A leucine in a helix near the N-terminus of the target, a bacterial cupin type-2 domain-containing protein, offers a binder both a nonpolar side chain and an accessible backbone. From there the site extends across strands to a loop near the C-terminus.

Target sequence: MSNQRIFDMELVKVESLEKAVKTPFYQTDSTGGSVWVIKPGQTLPKHYHHNSDDIWVILQGTGVFYPTPDTEVPFTKGQVIVSKKGECHGAKNTGTEDIVFVSIVAPVPSDYDPVTTN

Starting binder: MSEAEREERRPRELQEQLDVLQVERQDLLRQNKALGNKSPELAAQIEAVVKQMLPVLDAMSEYFPFQ

A model of the two together, with the target as the first chain:
Amino acid sequence: MSNQRIFDMELVKVESLEKAVKTPFYQTDSTGGSVWVIKPGQTLPKHYHHNSDDIWVILQGTGVFYPTPDTEVPFTKGQVIVSKKGECHGAKNTGTEDIVFVSIVAPVPSDYDPVTTN
Amino acid sequence: MSEAEREERRPRELQEQLDVLQVERQDLLRQNKALGNKSPELAAQIEAVVKQMLPVLDAMSEYFPFQ
Repeated sequence: MSNQRIFDMELVKVESLEKAVKTPFYQTDSTGGSVWVIKPGQTLPKHYHHNSDDIWVILQGTGVFYPTPDTEVPFTKGQVIVSKKGECHGAKNTGTEDIVFVSIVAPVPSDYDPVTTN
Repeated sequence: MSEAEREERRPRELQEQLDVLQVERQDLLRQNKALGNKSPELAAQIEAVVKQMLPVLDAMSEYFPFQ
């Protein structure tokens, strides 16, 4: 496990009927990776990383991405979404399939700053 | 022990818990796939392991700052 270099997302990913799930699968001195599963209707809450970029590689599904607290842009399998330091990001599954994506954060350690809605 | 030592130890402990559960879950997934993903008994065992994993993943979010 600690020496693993090759990860099969079908084996790593975990899902829940209750909420979107992030499963970490590696961390180096520089970057960390997780896989997200977001079932239809579930949401990854909008947030910021002020110290890190967050790169999403979309492996499955369709939904909306929140590039700001107040806007949304559709996305689908095969796309890469880049959220630079300080940029809002979040997602909702508006489709009928699970959304599955890899998130790579760089550098680590990072931070978490949730979007506060009025 | 110091707060710094606790903070260093806790993420490692959570990762170890997750690693054990993932090995168990992935073994069950491979067994069920070998049967065509049709075993109700293996599906139930997989779900039981996932229920143990979810609290660990929630706790890890405090130490992996990119939730």

The binder's first helix hydrogen-bonds to the backbone of target L11, V12 and K13 through Q22, R25 and Q26. Its second helix lies against target V14, S16, V21 and T23, with a salt bridge from D58 to target K19, and its C-terminal loop reaches target K22, P24 and D111.

All structures are computed, and changes in binding come from a structure predictor's score for each interface, not from measurement. Each mutant carries replacements in the binder and is compared with the baseline, the best design so far, from which it is made.

## Mutant 1: V23W+R25V

In the first helix, V23 has no stable target contact, while R25 hydrogen-bonds to the backbone of target L11 and K13. With V23W+R25V, the design is far inferior by the score. It cannot be placed reliably on the target, possibly because the arginine's bonds are gone, although the tryptophan may contribute.

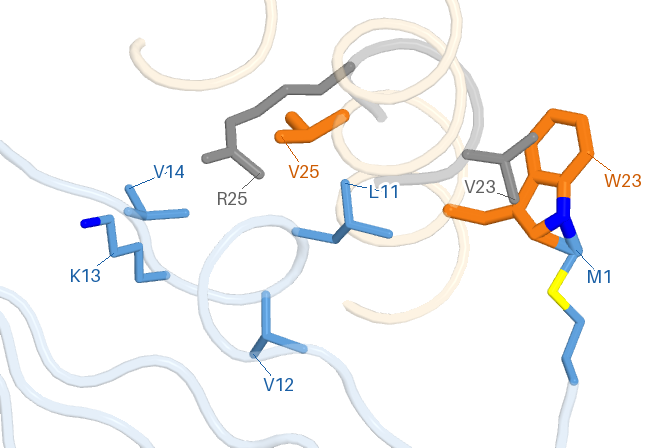
V23W+R25V, with old side chains in gray, new ones in orange, and target M1, L11, V12, K13 and V14 in blue. The close-ups each come from a single predicted structure, whose polar contacts are dashed; the text goes by what most predictions agree on, which may be fewer bonds.

## Mutant 2: Q15A+F66Y

Q15A shortens a first-helix residue with no lasting target contact, and F66Y adds a hydroxyl to a loop residue that grazes target K22 and H49. The pair is superior by the score and becomes the baseline. A15 also lacks a partner, Y66 brushes target P24 and Q27, and M53 no longer packs against target V14. These contacts do not explain the gain.

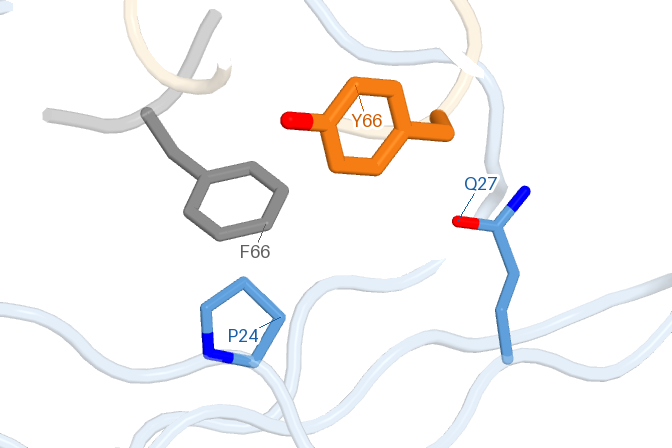
F66Y beside target P24 and Q27, with the old binder overlaid on the new pose.

## Mutant 3: P65I

P65I replaces a loop proline in faint contact with target Q27 and V108. The score is essentially unchanged, and proline stays. I65 rests against target Y112, which suggests that this added packing brings little net benefit.

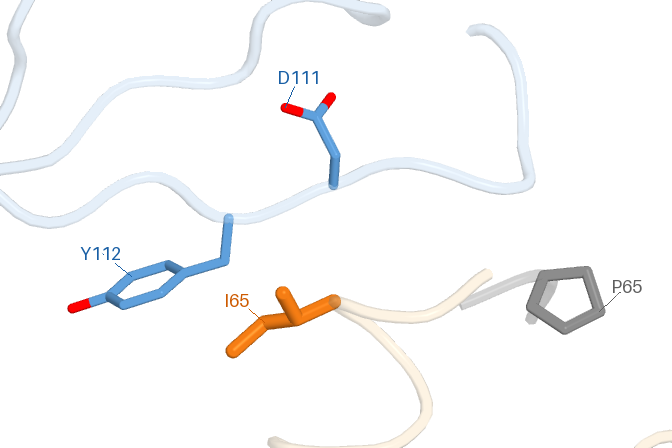
P65I near target D111 and Y112, with the old binder superimposed.

## Mutant 4: D19S

D19, in the first helix, lies against target M1 and hydrogen-bonds to its backbone. D19S scores level with the baseline and is not retained. Serine makes no stable contact, while Y66 gains packing against target Y112. The bond to the target's terminus seems dispensable, perhaps because chain ends tend to be mobile.

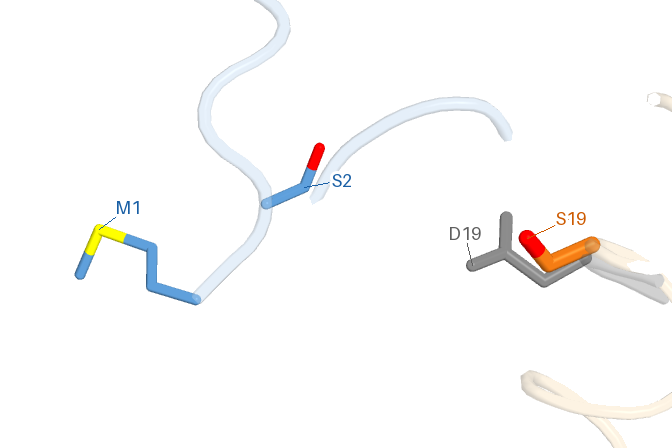
D19S beside target M1 and S2.

## Mutant 5: R25V

R25V alone removes the arginine that, in this baseline, bonds to the backbone of target L11, V12 and K13. By the score, the result is far inferior. No reliable pose emerges. Arginine can donate several hydrogen bonds to carbonyls exposed at a helix end, and valine probably fails because it has neither the reach nor the donors.

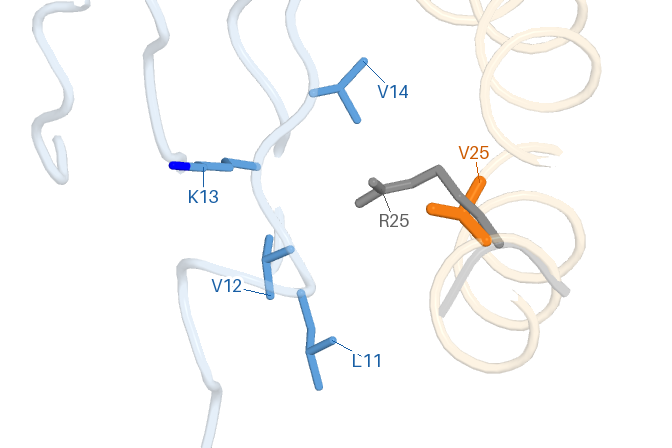
R25V overlaid on the earlier pose, with target L11, V12, K13 and V14.

## Mutant 6: D19L+M53F

D19L replaces the aspartate bonded to target M1, and M53F a second-helix methionine that skims target V14. This mutant scores as far inferior to the baseline. L19 has no stable partner, and F53 packs against target V14 and T23, while L57 loses both and L54 loses target S16. The ring may displace its neighbours, but its effect cannot be separated from that of D19L.

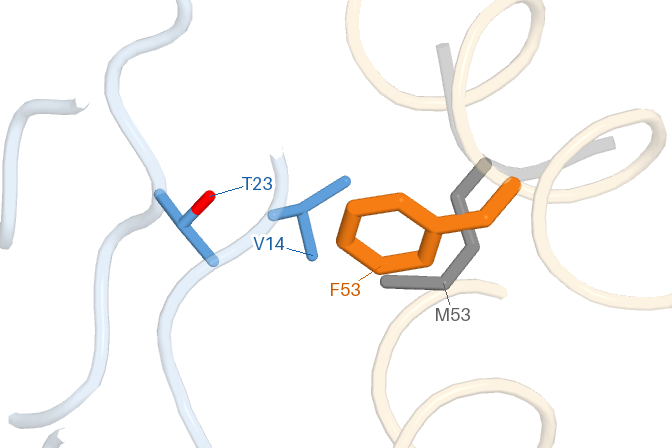
M53F with target V14 and T23.

## Mutant 7: R25E

R25E reverses the charge of the side chain bonded to the backbone of target L11, V12 and K13. The score ranks it far inferior, and its placement is uncertain. A carboxylate cannot donate hydrogen bonds to carbonyls, so glutamate and valine plausibly share the same defect.

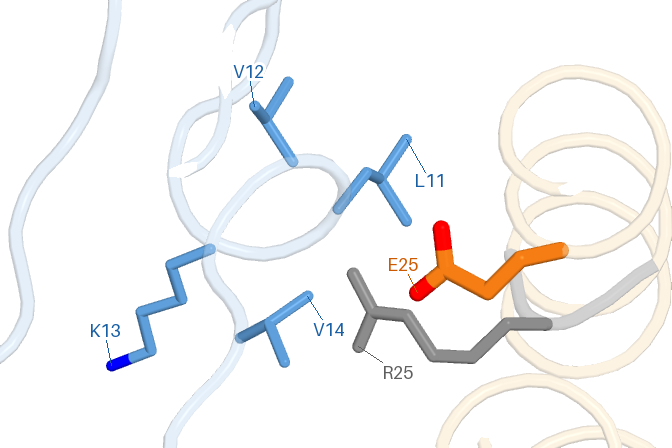
R25E with target L11, V12, K13 and V14.

## Mutant 8: Q26M+Y66N

Q26M replaces a first-helix glutamine that packs against target L11 and bonds to its backbone, while Y66N removes the ring brushing target P24 and Q27. Together they are inferior by the score. M26 contacts target L11 and V12 without the hydrogen bond, N66 only grazes target K22, W36, H49 and V105, and D19 loses its packing against target M1. Either the missing bond or the missing ring could be responsible.

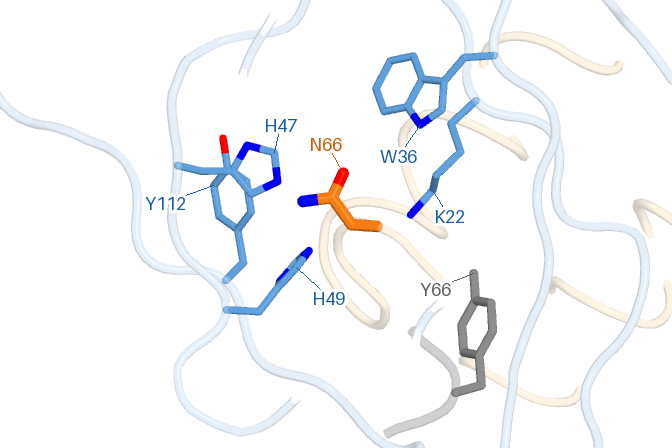
Y66N among target K22, W36, H47, H49 and Y112, with the old binder superimposed.

## Mutant 9: L29F

L29F enlarges a first-helix leucine that sits against target L11. The mutant is inferior by the score. F29 meets the same residue, so the contacts offer no clear cause, though a flat ring may fit that surface less well than a branched chain.

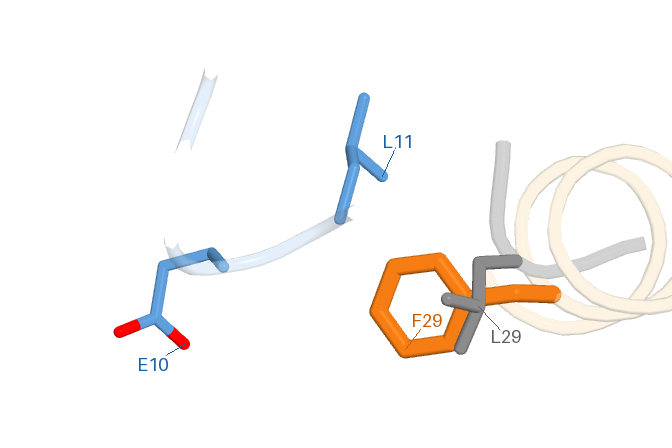
L29F beside target E10 and L11.

## Mutant 10: D19E+Y66W

D19E lengthens the acid bonded to target M1, and Y66W enlarges the ring lightly touching target P24 and Q27. The score hardly moves, so the baseline stands. W66 packs against target V105, V108, P109 and S110, but E19 only grazes target M1 and S2, and L57 loses target V14. Gains and losses may cancel.

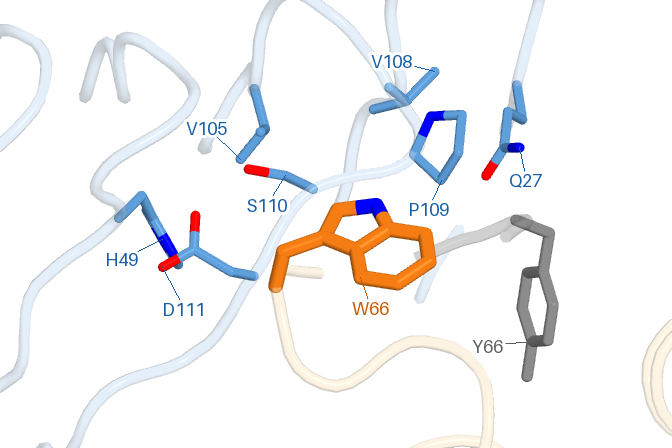
Y66W with target residues including V105, V108, P109 and S110, and the old binder superimposed.

## Mutant 11: D19L+L54K

D19L again replaces the partner of target M1, now alongside L54K, at a second-helix position packed against target S16 and V21. The combination proves far inferior by the score and yields no dependable pose. Burying a charge against valine is likely costly, although D19L, never tested alone, may share the blame.

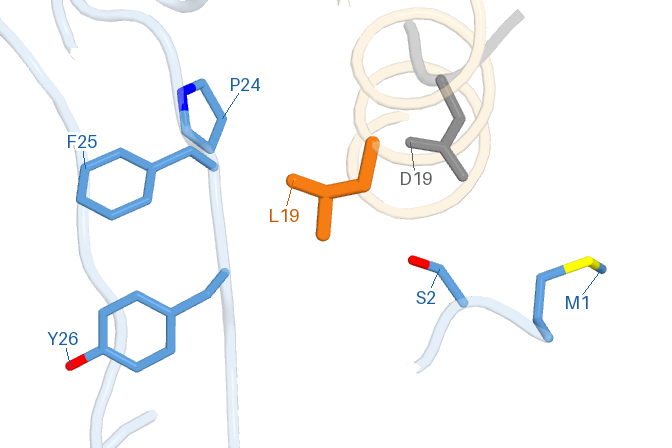
D19L with target M1, S2, P24, F25 and Y26.

## Mutant 12: P65E+Y66F

In the loop, P65E replaces the proline grazing target Q27 and V108, and Y66F restores phenylalanine where tyrosine brushes target P24 and Q27. The mutant is superior by the score, and both replacements carry forward. E65 only skims target Q27 and P109, but F66 packs against target P24 and bonds through its backbone to target K22, while Q67 gains packing against target D111. The loop appears to settle differently, through either replacement or both.

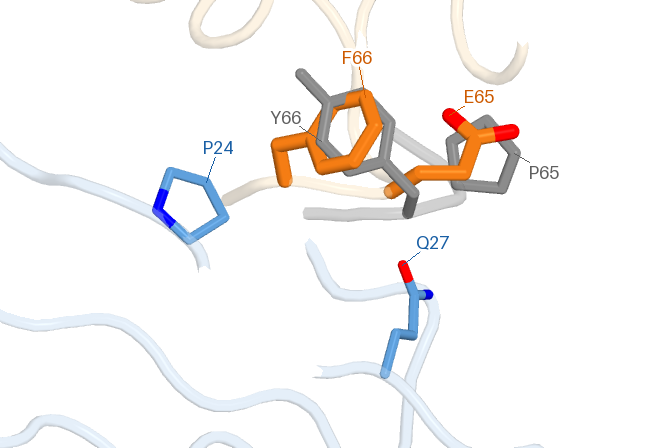
P65E+Y66F near target P24 and Q27, with the old binder superimposed.

## Mutant 13: Q67H

The terminal Q67 packs against target D111 and Y112, and its backbone bonds to target K22. Q67H is inferior by the score. Histidine merely grazes target S110. Although E65 gains target Y112, F64 loses target D111, and F66 loses its bond to target K22 and its packing against target P24. The ring seems to unsettle the whole loop.

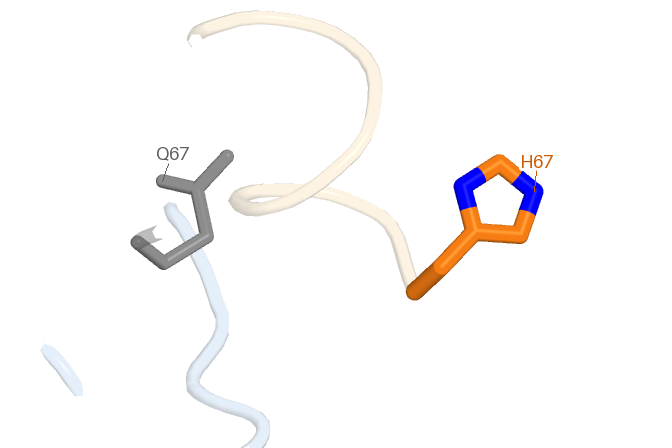
Q67H with the old binder superimposed and no target residue near enough to draw.

## Mutant 14: R25W+Q67I

R25W replaces the arginine bonded to the backbone of target L11 and K13, and Q67I the glutamine contacting target K22, D111 and Y112. By the score, this pair is far inferior. No trustworthy pose results. The other replacements of R25 suggest that losing arginine would suffice, leaving the effect of isoleucine unknown.

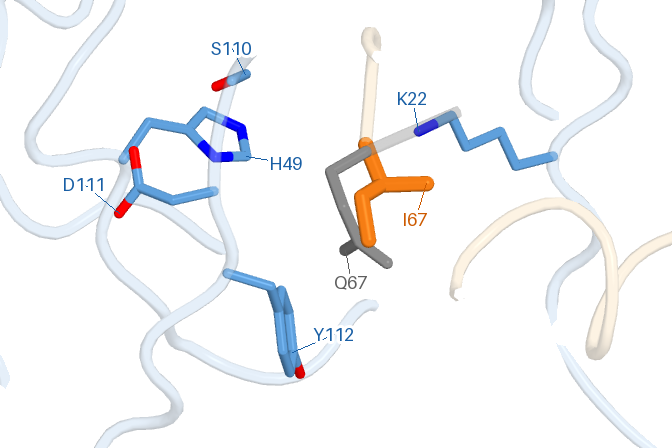
Q67I among target K22, H49, S110, D111 and Y112.

## Mutant 15: E65N

E65N puts a shorter, neutral side chain in place of the glutamate skimming target Q27 and P109. The score marks it as inferior. N65 packs against target D111 and Y112, while F64 and Q67 lose target D111 and Q67 loses its bond to target K22. Asparagine may compete with its neighbours for the same surface.

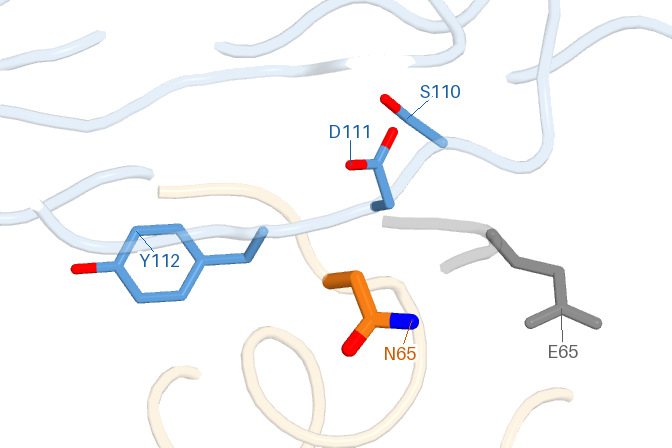
E65N near target S110, D111 and Y112, with the old binder superimposed.

## Mutant 16: D19Y+L29W

D19Y+L29W puts large rings at first-helix positions that rest against target M1 and L11, respectively. The outcome is far inferior by the score. Y19 scarcely reaches target M1, and W29 retains target L11. Target V14 now meets binder R25, V50 and M53 instead of L57, and the loop loses its packing against target D111. Bulk at either position may shift the binder.

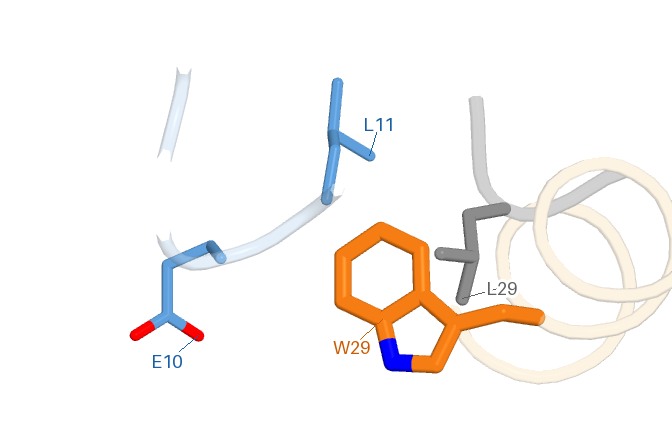
L29W beside target E10 and L11.

## Mutant 17: F66L

F66 lies against target P24, with its backbone bonded to target K22. Replacing it, as F66L, leaves the design inferior by the score. Leucine makes only glancing contact with target K22, P24 and S34, and Q67 also loses its bond to target K22. Aromatic faces pair well with proline, so the ring probably helps position the loop.

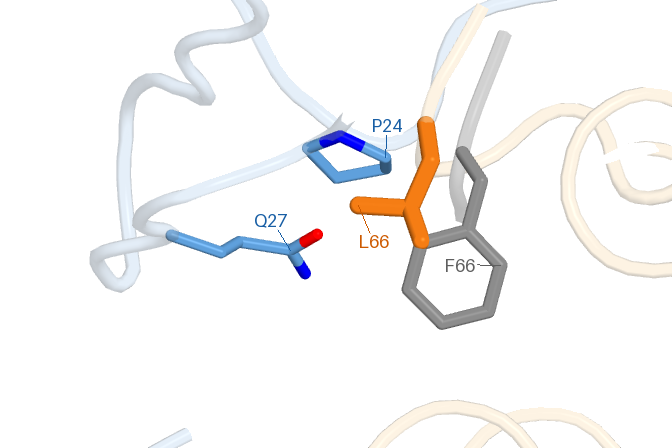
F66L beside target P24 and Q27.

## Mutant 18: L29Y+F66I

L29Y replaces the leucine against target L11, and F66I the phenylalanine contacting target K22 and P24. This mutant scores as inferior. Y29 keeps target L11 and hydrogen-bonds to target E10, but I66 only brushes target K22. Binder L18 gains target P24, R25 and V50 take over target V14 from L57, F64 loses target D111, and Q67 loses its bond to target K22. The new contacts apparently cannot offset changes at two positions already sensitive individually.

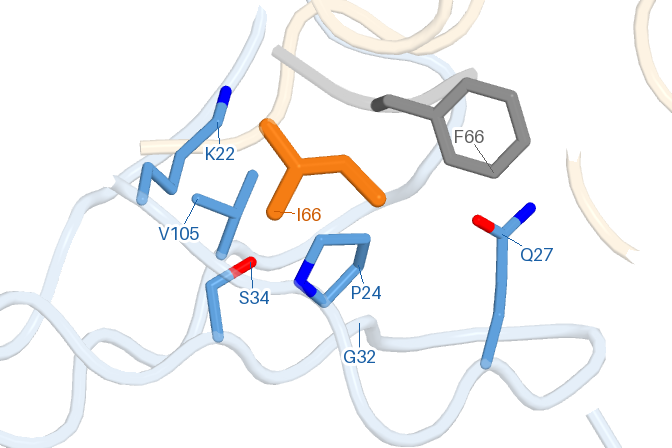
F66I among target K22, P24, Q27, G32, S34 and V105.

## Mutant 19: F64P

F64P replaces a loop phenylalanine packed against target D111. The mutant is superior by the score and becomes the baseline. P64 forms a backbone-to-backbone hydrogen bond with target S110. The backbones of E65 and Q67 gain bonds to target Q27 and H49, respectively, and Q67 also bonds to the backbone of target Y112. Proline's restricted geometry plausibly holds the loop in a shape suited to this network.

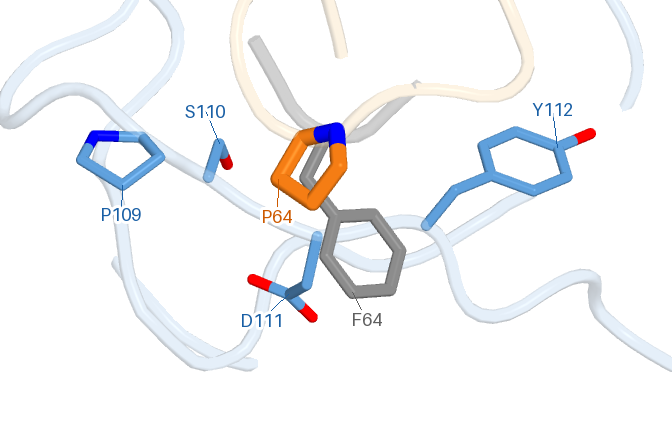
F64P with target P109, S110, D111 and Y112.

## What the predictions favor

Mutant 19 is the best design overall. It carries Q15A+F64P+P65E relative to the start, is far superior to it by the score, and has a confidently predicted interface.

Final binder: MSEAEREERRPRELAEQLDVLQVERQDLLRQNKALGNKSPELAAQIEAVVKQMLPVLDAMSEYPEFQ

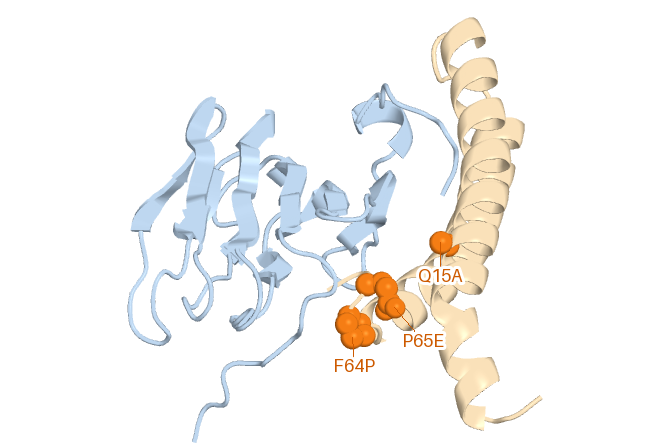
The final complex, with the target in pale blue, the binder in pale orange, and side chains that differ from the start as orange spheres.

In the first helix, the predictions most clearly favor arginine at position 25, bonded to the backbone of target L11, V12 and K13 and flanked by the hydrogen-bonding Q22 and Q26. Leucine suits position 29 against target L11, where every mutant with an aromatic ring is inferior. Position 19 tolerates serine or glutamate, whereas leucine and tyrosine appear there only in far inferior pairs.

In the second helix, the favored design sets the nonpolar M53, L54, L57 and M60 against target V14, S16, V21, T23 and P24, and pairs D58 with target K19. A ring at 53 or a charge at 54 looks risky, though neither is isolated, and positions 22, 57, 58 and 60 are never varied.

In the loop, the predictions favor proline at 64, glutamate over asparagine at 65, an aromatic ring over a branched chain at 66 beside target P24, and glutamine at 67. Across the site, better predicted binding tends to accompany preserved or added hydrogen bonds involving backbone atoms, so packing gained at their expense, or by displacing a neighbour, is best avoided.